Biochemist: The target is a bacterial Archease domain-containing protein, with this sequence: MHELFEHTADLGLRATAPALDALFAEVAACLVSAMVEDPARVQPAQELQIEIAGADREFLLFDWLKELLLRFETDRMLFASFDVRVGEAGLTATVRGESFDPDRHTFAHEVKAITYHELKVIEVDGAWLAEVIVDI

The starting antibody Fv is: VH: EVQLVESGGGLVQPGGSLRLSCAASGFTSLLAWIHWVRQAPGKGLEWVASIFLYDGETYYADSVKGRFTISADTSKNTAYLQMNSLRAEDTAVYYCARMDMIEDVSGLQYWGQGTLVTVSS VL: DIQMTQSPSSLSASVGDRVTITCRASQSVKGYLAWYQQKPGKAPKLLIYSASSLQSGVPSRFSGSRSGTDFTLTISSLQPEDFATYYCQQNLLNPWTFGQGTKVEIK

Predicted starting complex, target first:
């Protein structure tokens, strides 16, 4: 499950999941929900593979979201689904989405950057919580 | 079995104070929001305040900012609404409600029975 | 704050009727909309979350839909137990604002 929250002039992403793999997928879905008005209109038409090295969960989450934002900024790629495997040395993911289409997609926030501010990935009561602030 | 029970309602004079309690049972996660929602006699629902149990993050309706304080004691499974400087327009049934983030339902799934607060001379 | 405007404020209907209630958000709420049913003297009950997802235990005659900032609750065939007041609520951002309510009365 994920939600957006206000943080001064910026925007917070919060997600919970039963496992770390699902948590990274939920935070990615949360990022897309910040970027577009109706994430459900993003079709899983194109597939790509992403690999990111890193042992620290919080920096790995940062790098994961930064990669997704970069793909949007450079290729106008929006994502609908995320199949993530988080291991001891990094992650691998299969992501599916499509290029931005002004007939189907409406921008919401302009997400300018992922930040380290209040970045956390923690286990709480047998579930996982992630929080991160993005610049808008 | 999960349950929310409000208590602490009653009659109070304008300018007075009252503390409401929301006792929770059967819940196991701090990854949850507690909300206070009020309903004046014959009127609709009005959101009052919310708290995220894990870190104590709070939000308030403009109509109550500076007068009401939401809090939680997770060791007692109880949330509170401290109401100060009460006004006649604060007269309402006060509900506590809960949204668990672990259940993947984006809505107020659990509600207490409500407690009546009457602010009158 | 995001304002939620419901219409109609009340309606009269017979058992078996199709009932439609609308809720308009003053700005986009990205499908973060819930519908509640409330009977006199009772707490509200969650019916629909995320605009169109049916809460567990809610009869399938209830459905929700979204078109932009307009949301619709539909009861396909009204039953005696459905006479109540219905509220929408946005839960994208605090404050999580409610609509004014729609009272469904027996004709």
């Amino acid at each position: 499950m994920h939600e957006l929250f206000e943080h001064t002039a910026d925007l917070g992403l919060r997600a919970t999941a039963p496992a770390l793999d699902a948590l990274f997928a939920e935070v990615a879905a949360c990022l897309v929900s910040a970027m577009v008005e109706d994430p459900a209109r993003v079709q899983p038409a194109q597939e790509l593979q992403i690999e990111i090295a890193g042992a620290d969960r919080e920096f790995l989450l940062f790098d994961w979201l930064k990669e997704l934002l970069l793909r949007f900024e450079t290729d106008r790629m929006l994502f609908a689904s995320f199949d993530v495997r988080v291991g001891e040395a990094g992650l691998t993911a299969t992501v599916r989405g499509e290029s931005f289409d002004p007939d189907r997609h409406t921008f919401a926030h302009e997400v300018k950057a992922i930040t380290y501010h209040e970045l956390k990935v923690i286990e709480v009561d047998g579930a996982w919580l992630a929080e991160v602030i993005v610049d808008i | 079995e999960v349950q929310l029970v409000e208590s602490g309602g009653g009659l109070v004079q304008p300018g007075g104070s009252l503390r409401l309690s929301c006792a929770a049972s059967g819940f196991t996660s701090l990854l949850a929001w507690i909300h206070w929602v009020r309903q004046a006699p014959g009127k609709g629902l009005e959101w009052v305040a919310s708290i995220f149990l894990y870190d104590g993050e709070t939000y308030y309706a403009d109509s109550v900012k500076g007068r009401f304080t939401i809090s939680a004691d997770t060791s007692k499974n109880t949330a509170y609404l401290q109401m100060n400087s009460l006004r006649a327009e604060d007269t309402a049934v006060y509900y506590c409600a809960r949204m668990d983030m672990i259940e993947d339902v984006s809505g107020l799934q659990y509600w207490g029975q409500g407690t009546l607060v009457t602010v009158s001379s | 704050d995001i304002q939620m405007t419901q219409s109609p404020s009340s309606l009269s209907a017979s058992v078996g009727d199709r009932v439609t209630i609308t809720c308009r958000a003053s700005q986009s709420v990205k499908g973060y909309l819930a519908w509640y049913q409330q009977k006199p003297g009772k707490a509200p009950k969650l019916l629909i979350y995320s605009a169109s997802s049916l809460q567990s235990g809610v009869p399938s005659r209830f459905s929700g839909s979204r078109s932009g900032t307009d949301f619709t609750l539909t009861i396909s065939s009204l039953q005696p137990e459905d006479f109540a007041t219905y509220y929408c609520q946005q839960n994208l951002l605090n404050p999580w604002t409610f609509g004014q309510g729609t009272k469904v009365e027996i004709k």

Structural biologist: All structures and effects on binding here are computed, and none has been tested experimentally.

Biochemist: Numbering each chain sequentially, what do VH Y54W and VL S28R do?

Structural biologist: The pair is predicted to be harmful. VH Trp54 covers the same target patch as tyrosine: Ile122, Val124 and Leu129. VL Arg28 lies against target Glu37 but lacks serine's hydrogen bond to it, and VL Arg66 loses its packing with target Asp38. Either edit could be responsible, and the starting design remains the parent.

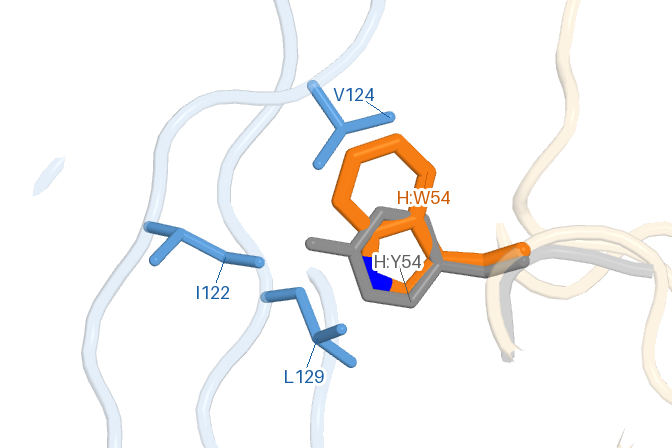
VH Y54W beside target Ile122, Val124 and Leu129, with the old side chain gray, the new one orange and target residues blue. Dashes in these pictures mark polar contacts in a single prediction; the text counts only contacts that most of the models share.

Biochemist: What about VL L93F?

Structural biologist: It is predicted to stabilize the complex. Leucine at this CDR-L3 position rests against target Leu4, Phe5 and Glu6. Phenylalanine keeps those contacts and also reaches target Leu11, so the larger ring probably buries more hydrophobic surface. This design becomes the parent.

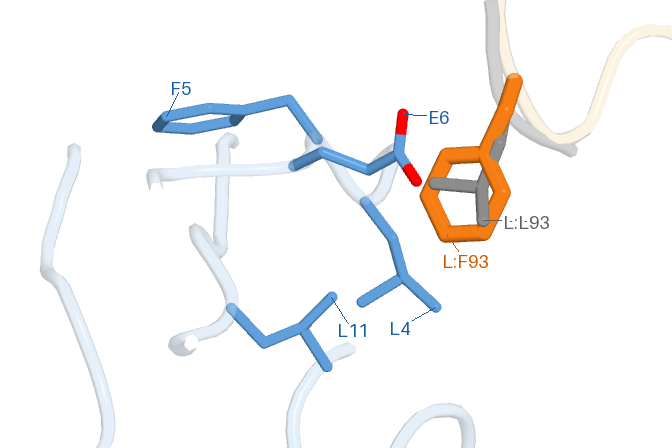
VL L93F with target Leu4, Phe5, Glu6 and Leu11.

Biochemist: How does VH M101W fare?

Structural biologist: It underperforms badly in silico. VH Met101, in CDR-H3, nestles among target Met1, Glu3, Arg14 and Thr16, making a backbone hydrogen bond to Thr16. Tryptophan adds contact with target Ala15 but loses that bond, and VH Leu31 also parts from Thr16. The rigid ring may fit poorly where flexible methionine adapts, so methionine stays.

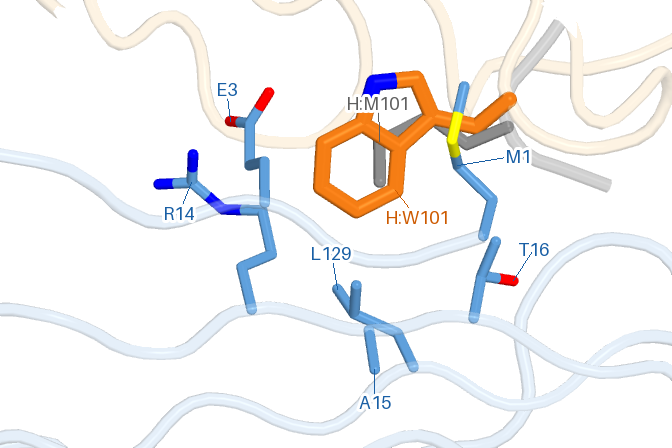
VH M101W among target Met1, Glu3, Arg14, Ala15, Thr16 and Leu129.

Biochemist: And VH M101Y with VL S28G and Y32H?

Structural biologist: The predicted effect is strongly negative. VH Tyr101 hydrogen-bonds to target Glu3 but, like tryptophan, loses the backbone bond to target Thr16. VL Gly28 gives up the hydrogen bond to target Glu37. VL His32 settles against target His2, and VL Lys30 trades contact with target Leu4 for a salt bridge to Glu37. The blame can't be divided, and the parent stands.

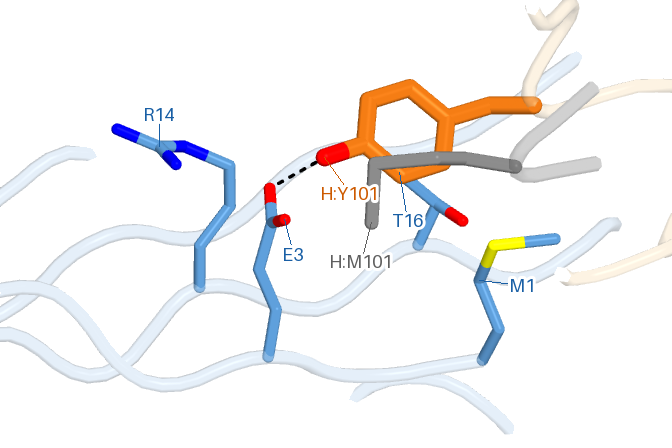
VH M101Y with target Met1, Glu3, Arg14 and Thr16.

Biochemist: What happens with VH S29K and M101R?

Structural biologist: They are predicted to destabilize the complex severely, and both are dropped. The antibody can't be placed reliably, so the new contacts are unknown. VH Ser29 only grazes target Asp125 in the parent. Arginine at VH 101 would put a positive charge near target Arg14, a possible but unproven liability.

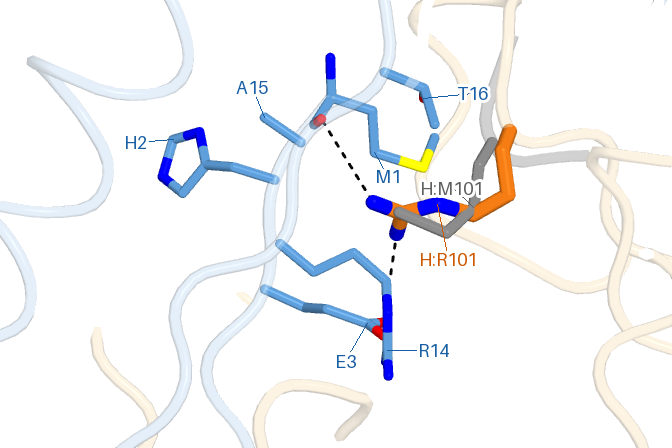
VH M101R near target Met1, His2, Glu3, Arg14, Ala15 and Thr16.

Biochemist: What do VH L108I and VL L92K give?

Structural biologist: A design that falls far short of the parent in silico and is set aside. VH 108 has no lasting target contact with either side chain. VL Leu92 sits against target Leu4, whereas lysine hardly reaches it, and VL Lys30 loses that contact too. Weaker hydrophobic packing is a plausible cause, though an indirect effect of VH Ile108 remains possible.

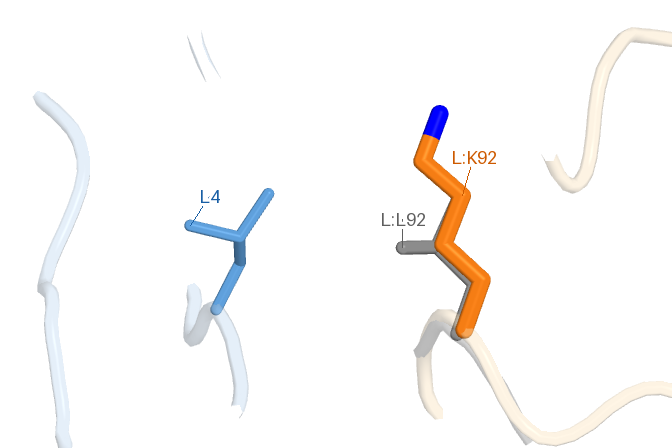
VL L92K beside target Leu4.

Biochemist: How about VH Y54L with VL F93L?

Structural biologist: These are predicted to be harmful, so the parent is unchanged. VH Leu54 keeps target Val124 but loses Ile122 and Leu129. VL Leu93 gives up target Leu11, undoing the earlier gain. Both smaller side chains cover less hydrophobic surface, which a new hydrogen bond from VL Tyr32 to target His2 apparently doesn't offset.

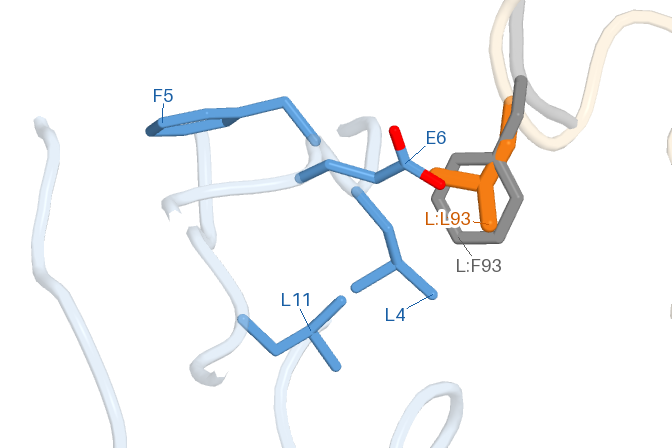
VL F93L with target Leu4, Phe5, Glu6 and Leu11.

Biochemist: And VH S29N and D55P together with VL F93M?

Structural biologist: The predicted effect is very negative, and none is kept. VH Asn29, like serine, only brushes target Asp125. VH Pro55 removes a negative charge near target Glu131, but neighboring VH Tyr54 loses target Leu129, perhaps because proline reshapes the loop. VL Met93 retains target Leu4 and Glu6 while losing Phe5 and Leu11.

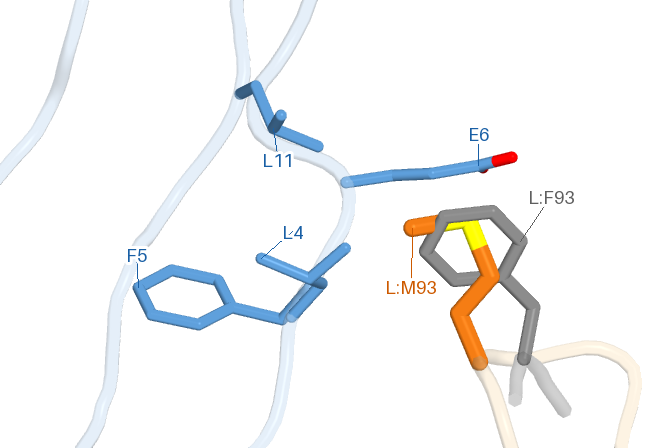
VL F93M with target Leu4, Phe5, Glu6 and Leu11.

Biochemist: What is the result of VH L31K with VL F93Y?

Structural biologist: They are predicted to be very harmful and are discarded. No trustworthy bound arrangement emerges, so I can only reason from the parent. There, VH Leu31 lies against target Thr16, Val124 and Leu129, a largely nonpolar site where a charge could be costly. VL Tyr93 would bring a hydroxyl to another largely nonpolar contact.

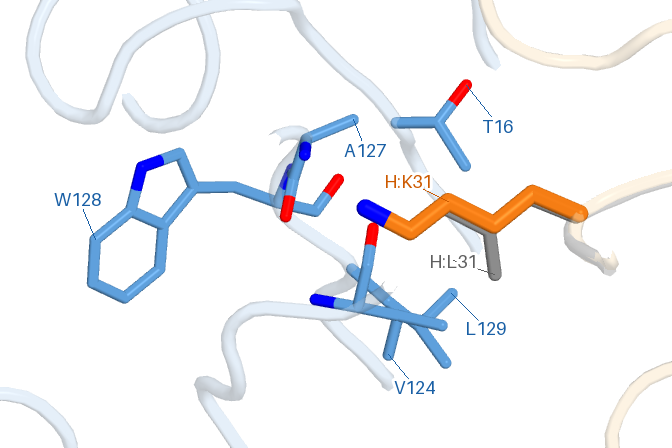
VH L31K laid onto the parent's pose, with target Thr16, Val124, Ala127, Trp128 and Leu129.

Biochemist: What about VH L30Q and I102L with VL G31N?

Structural biologist: This design outperforms the parent in silico and replaces it. VH Ile102 only skims target Thr16 and Ala127, while leucine, branching farther from the backbone, fits against both and Ala17. VL Asn31 hydrogen-bonds to target Asp38, where glycine had no consistent contact. VH Gln30 preserves the backbone bond to target Asp125. The new packing and hydrogen bonding may both contribute.

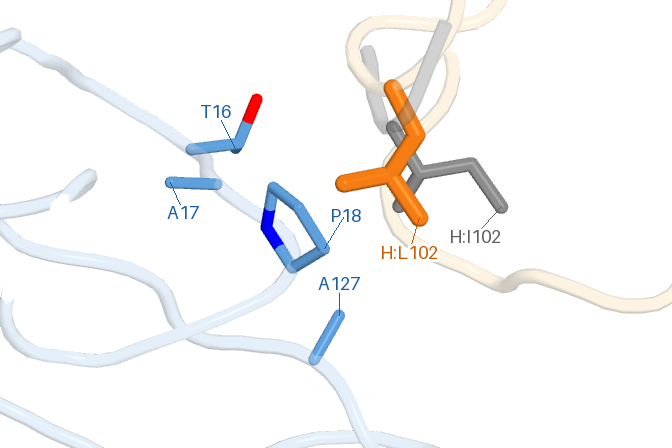
VH I102L with target Thr16, Ala17, Pro18 and Ala127.

Biochemist: How do VH Q30L, M99Q and S106G do?

Structural biologist: They are predicted to destabilize the complex greatly, so the parent stays. The backbone bond from VH 30 to target Asp125 survives again. VH Met99 presses against target Met1, but polar glutamine makes only faint contact, as do both serine and glycine at VH 106. VH Phe52 also loses target Arg14. The lost packing may matter, although no edit is isolated.

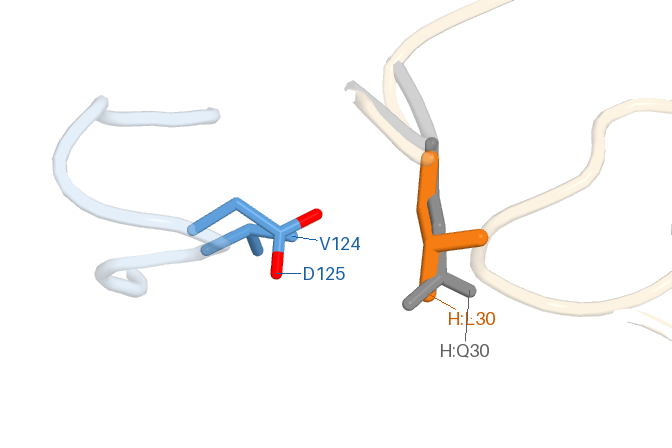
VH Q30L beside target Val124 and Asp125.

Biochemist: And VH F52R with VL S28H?

Structural biologist: The predicted effect is sharply negative, and neither carries forward. VH Phe52 lies against target Arg14, so arginine sets like charges side by side. The VH Glu57 salt bridge to Arg14 disappears, as does the VH Trp33 hydrogen bond to target Glu3. VL His28 loses serine's bond to target Glu37. New hydrogen bonds from VH Tyr54 don't appear to compensate.

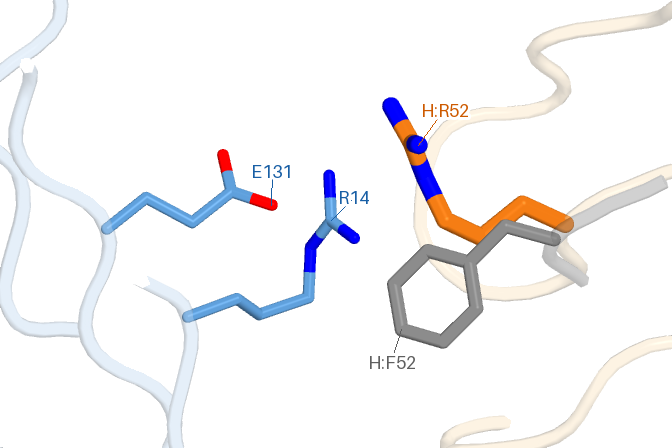
VH F52R with target Arg14 and Glu131.

Biochemist: What do VH Y54F and E57S do?

Structural biologist: They underperform by a wide margin in silico and are left behind. VH Phe54 still covers target Ile122, Val124 and Leu129, but VH Ser57 can't form glutamate's salt bridge with target Arg14. That is the most visible loss, though removing the tyrosine hydroxyl may also cost something.

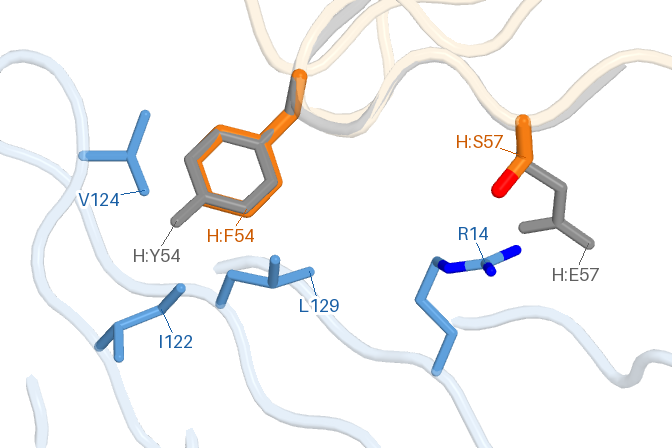
VH Y54F and E57S with target Arg14, Ile122, Val124 and Leu129.

Biochemist: How about VL V29T and Y32W?

Structural biologist: The pair is predicted to be helpful, giving a new parent. VL Tyr32 makes only glancing contact with target His2, Glu3, Leu4 and Ser33, whereas tryptophan's broader ring sits firmly against them all. Neither valine nor threonine at VL 29 engages the target consistently. Filling that gap is the likelier explanation, though threonine could influence the loop's shape.

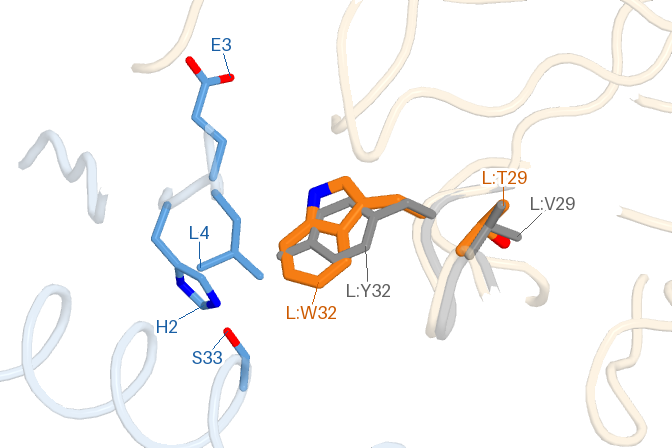
VL Y32W and V29T with target His2, Glu3, Leu4 and Ser33.

Biochemist: And VH L102I with VL L92W?

Structural biologist: These are predicted to be markedly harmful, so neither is retained. VH Ile102 keeps target Ala127 but loses Thr16 and Ala17. VL Trp92 holds target Leu4 and adds Ser33, yet VL Lys30 loses Leu4, possibly crowded aside. Either change could account for the drop.

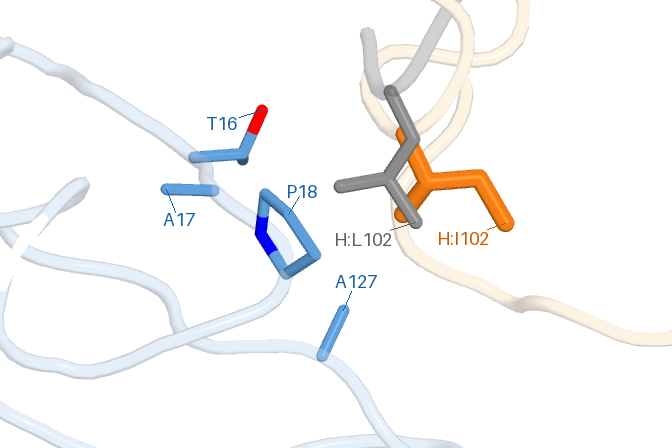
VH L102I with target Thr16, Ala17, Pro18 and Ala127.

Biochemist: Which design is best overall?

Structural biologist: The one combining VH L30Q and I102L with VL V29T, G31N, Y32W and L93F. It far outperforms the start in silico, and its interface is predicted with confidence.

Its sequence is: VH: EVQLVESGGGLVQPGGSLRLSCAASGFTSQLAWIHWVRQAPGKGLEWVASIFLYDGETYYADSVKGRFTISADTSKNTAYLQMNSLRAEDTAVYYCARMDMLEDVSGLQYWGQGTLVTVSS VL: DIQMTQSPSSLSASVGDRVTITCRASQSTKNWLAWYQQKPGKAPKLLIYSASSLQSGVPSRFSGSRSGTDFTLTISSLQPEDFATYYCQQNLFNPWTFGQGTKVEIK

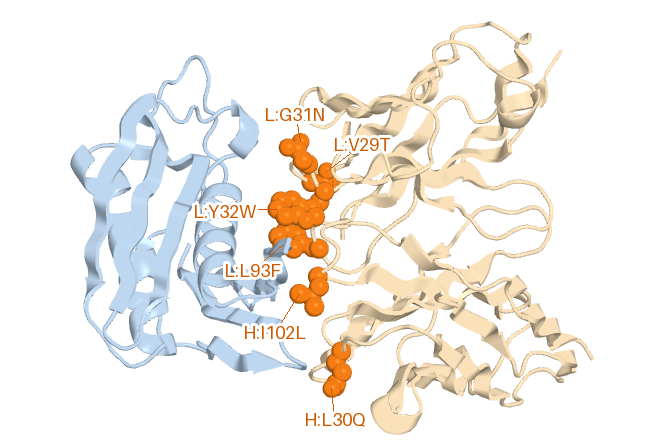
The whole final complex, with the target pale blue, the binder pale orange and side chains that differ from the start as orange spheres.

Biochemist: What does this target want from a binder?

Structural biologist: The predictions favor close packing along the target's N-terminal strand: large aromatics at VL 32 and 93, leucine at VL 92 and methionine at VH 99. Around target Thr16, they favor flexible VH Met101, with its backbone hydrogen bond, and VH Leu102. VH Leu31 and Tyr54 suit the hydrophobic patch at target Val124 and Leu129.

Target Arg14 is best met by VH Phe52 and acidic VH Glu57. VH Trp33 hydrogen-bonds to target Glu3, while small polar VL Ser28 and Asn31 serve target Glu37 and Asp38.

The predictions argue against bulky rings at VH 101, positive charge near target Arg14, lysine at hydrophobic contacts and smaller side chains at VL 93. Most of these preferences come from combined edits, so the evidence is clearest for VL Phe93 over leucine and VH Met101 over tryptophan.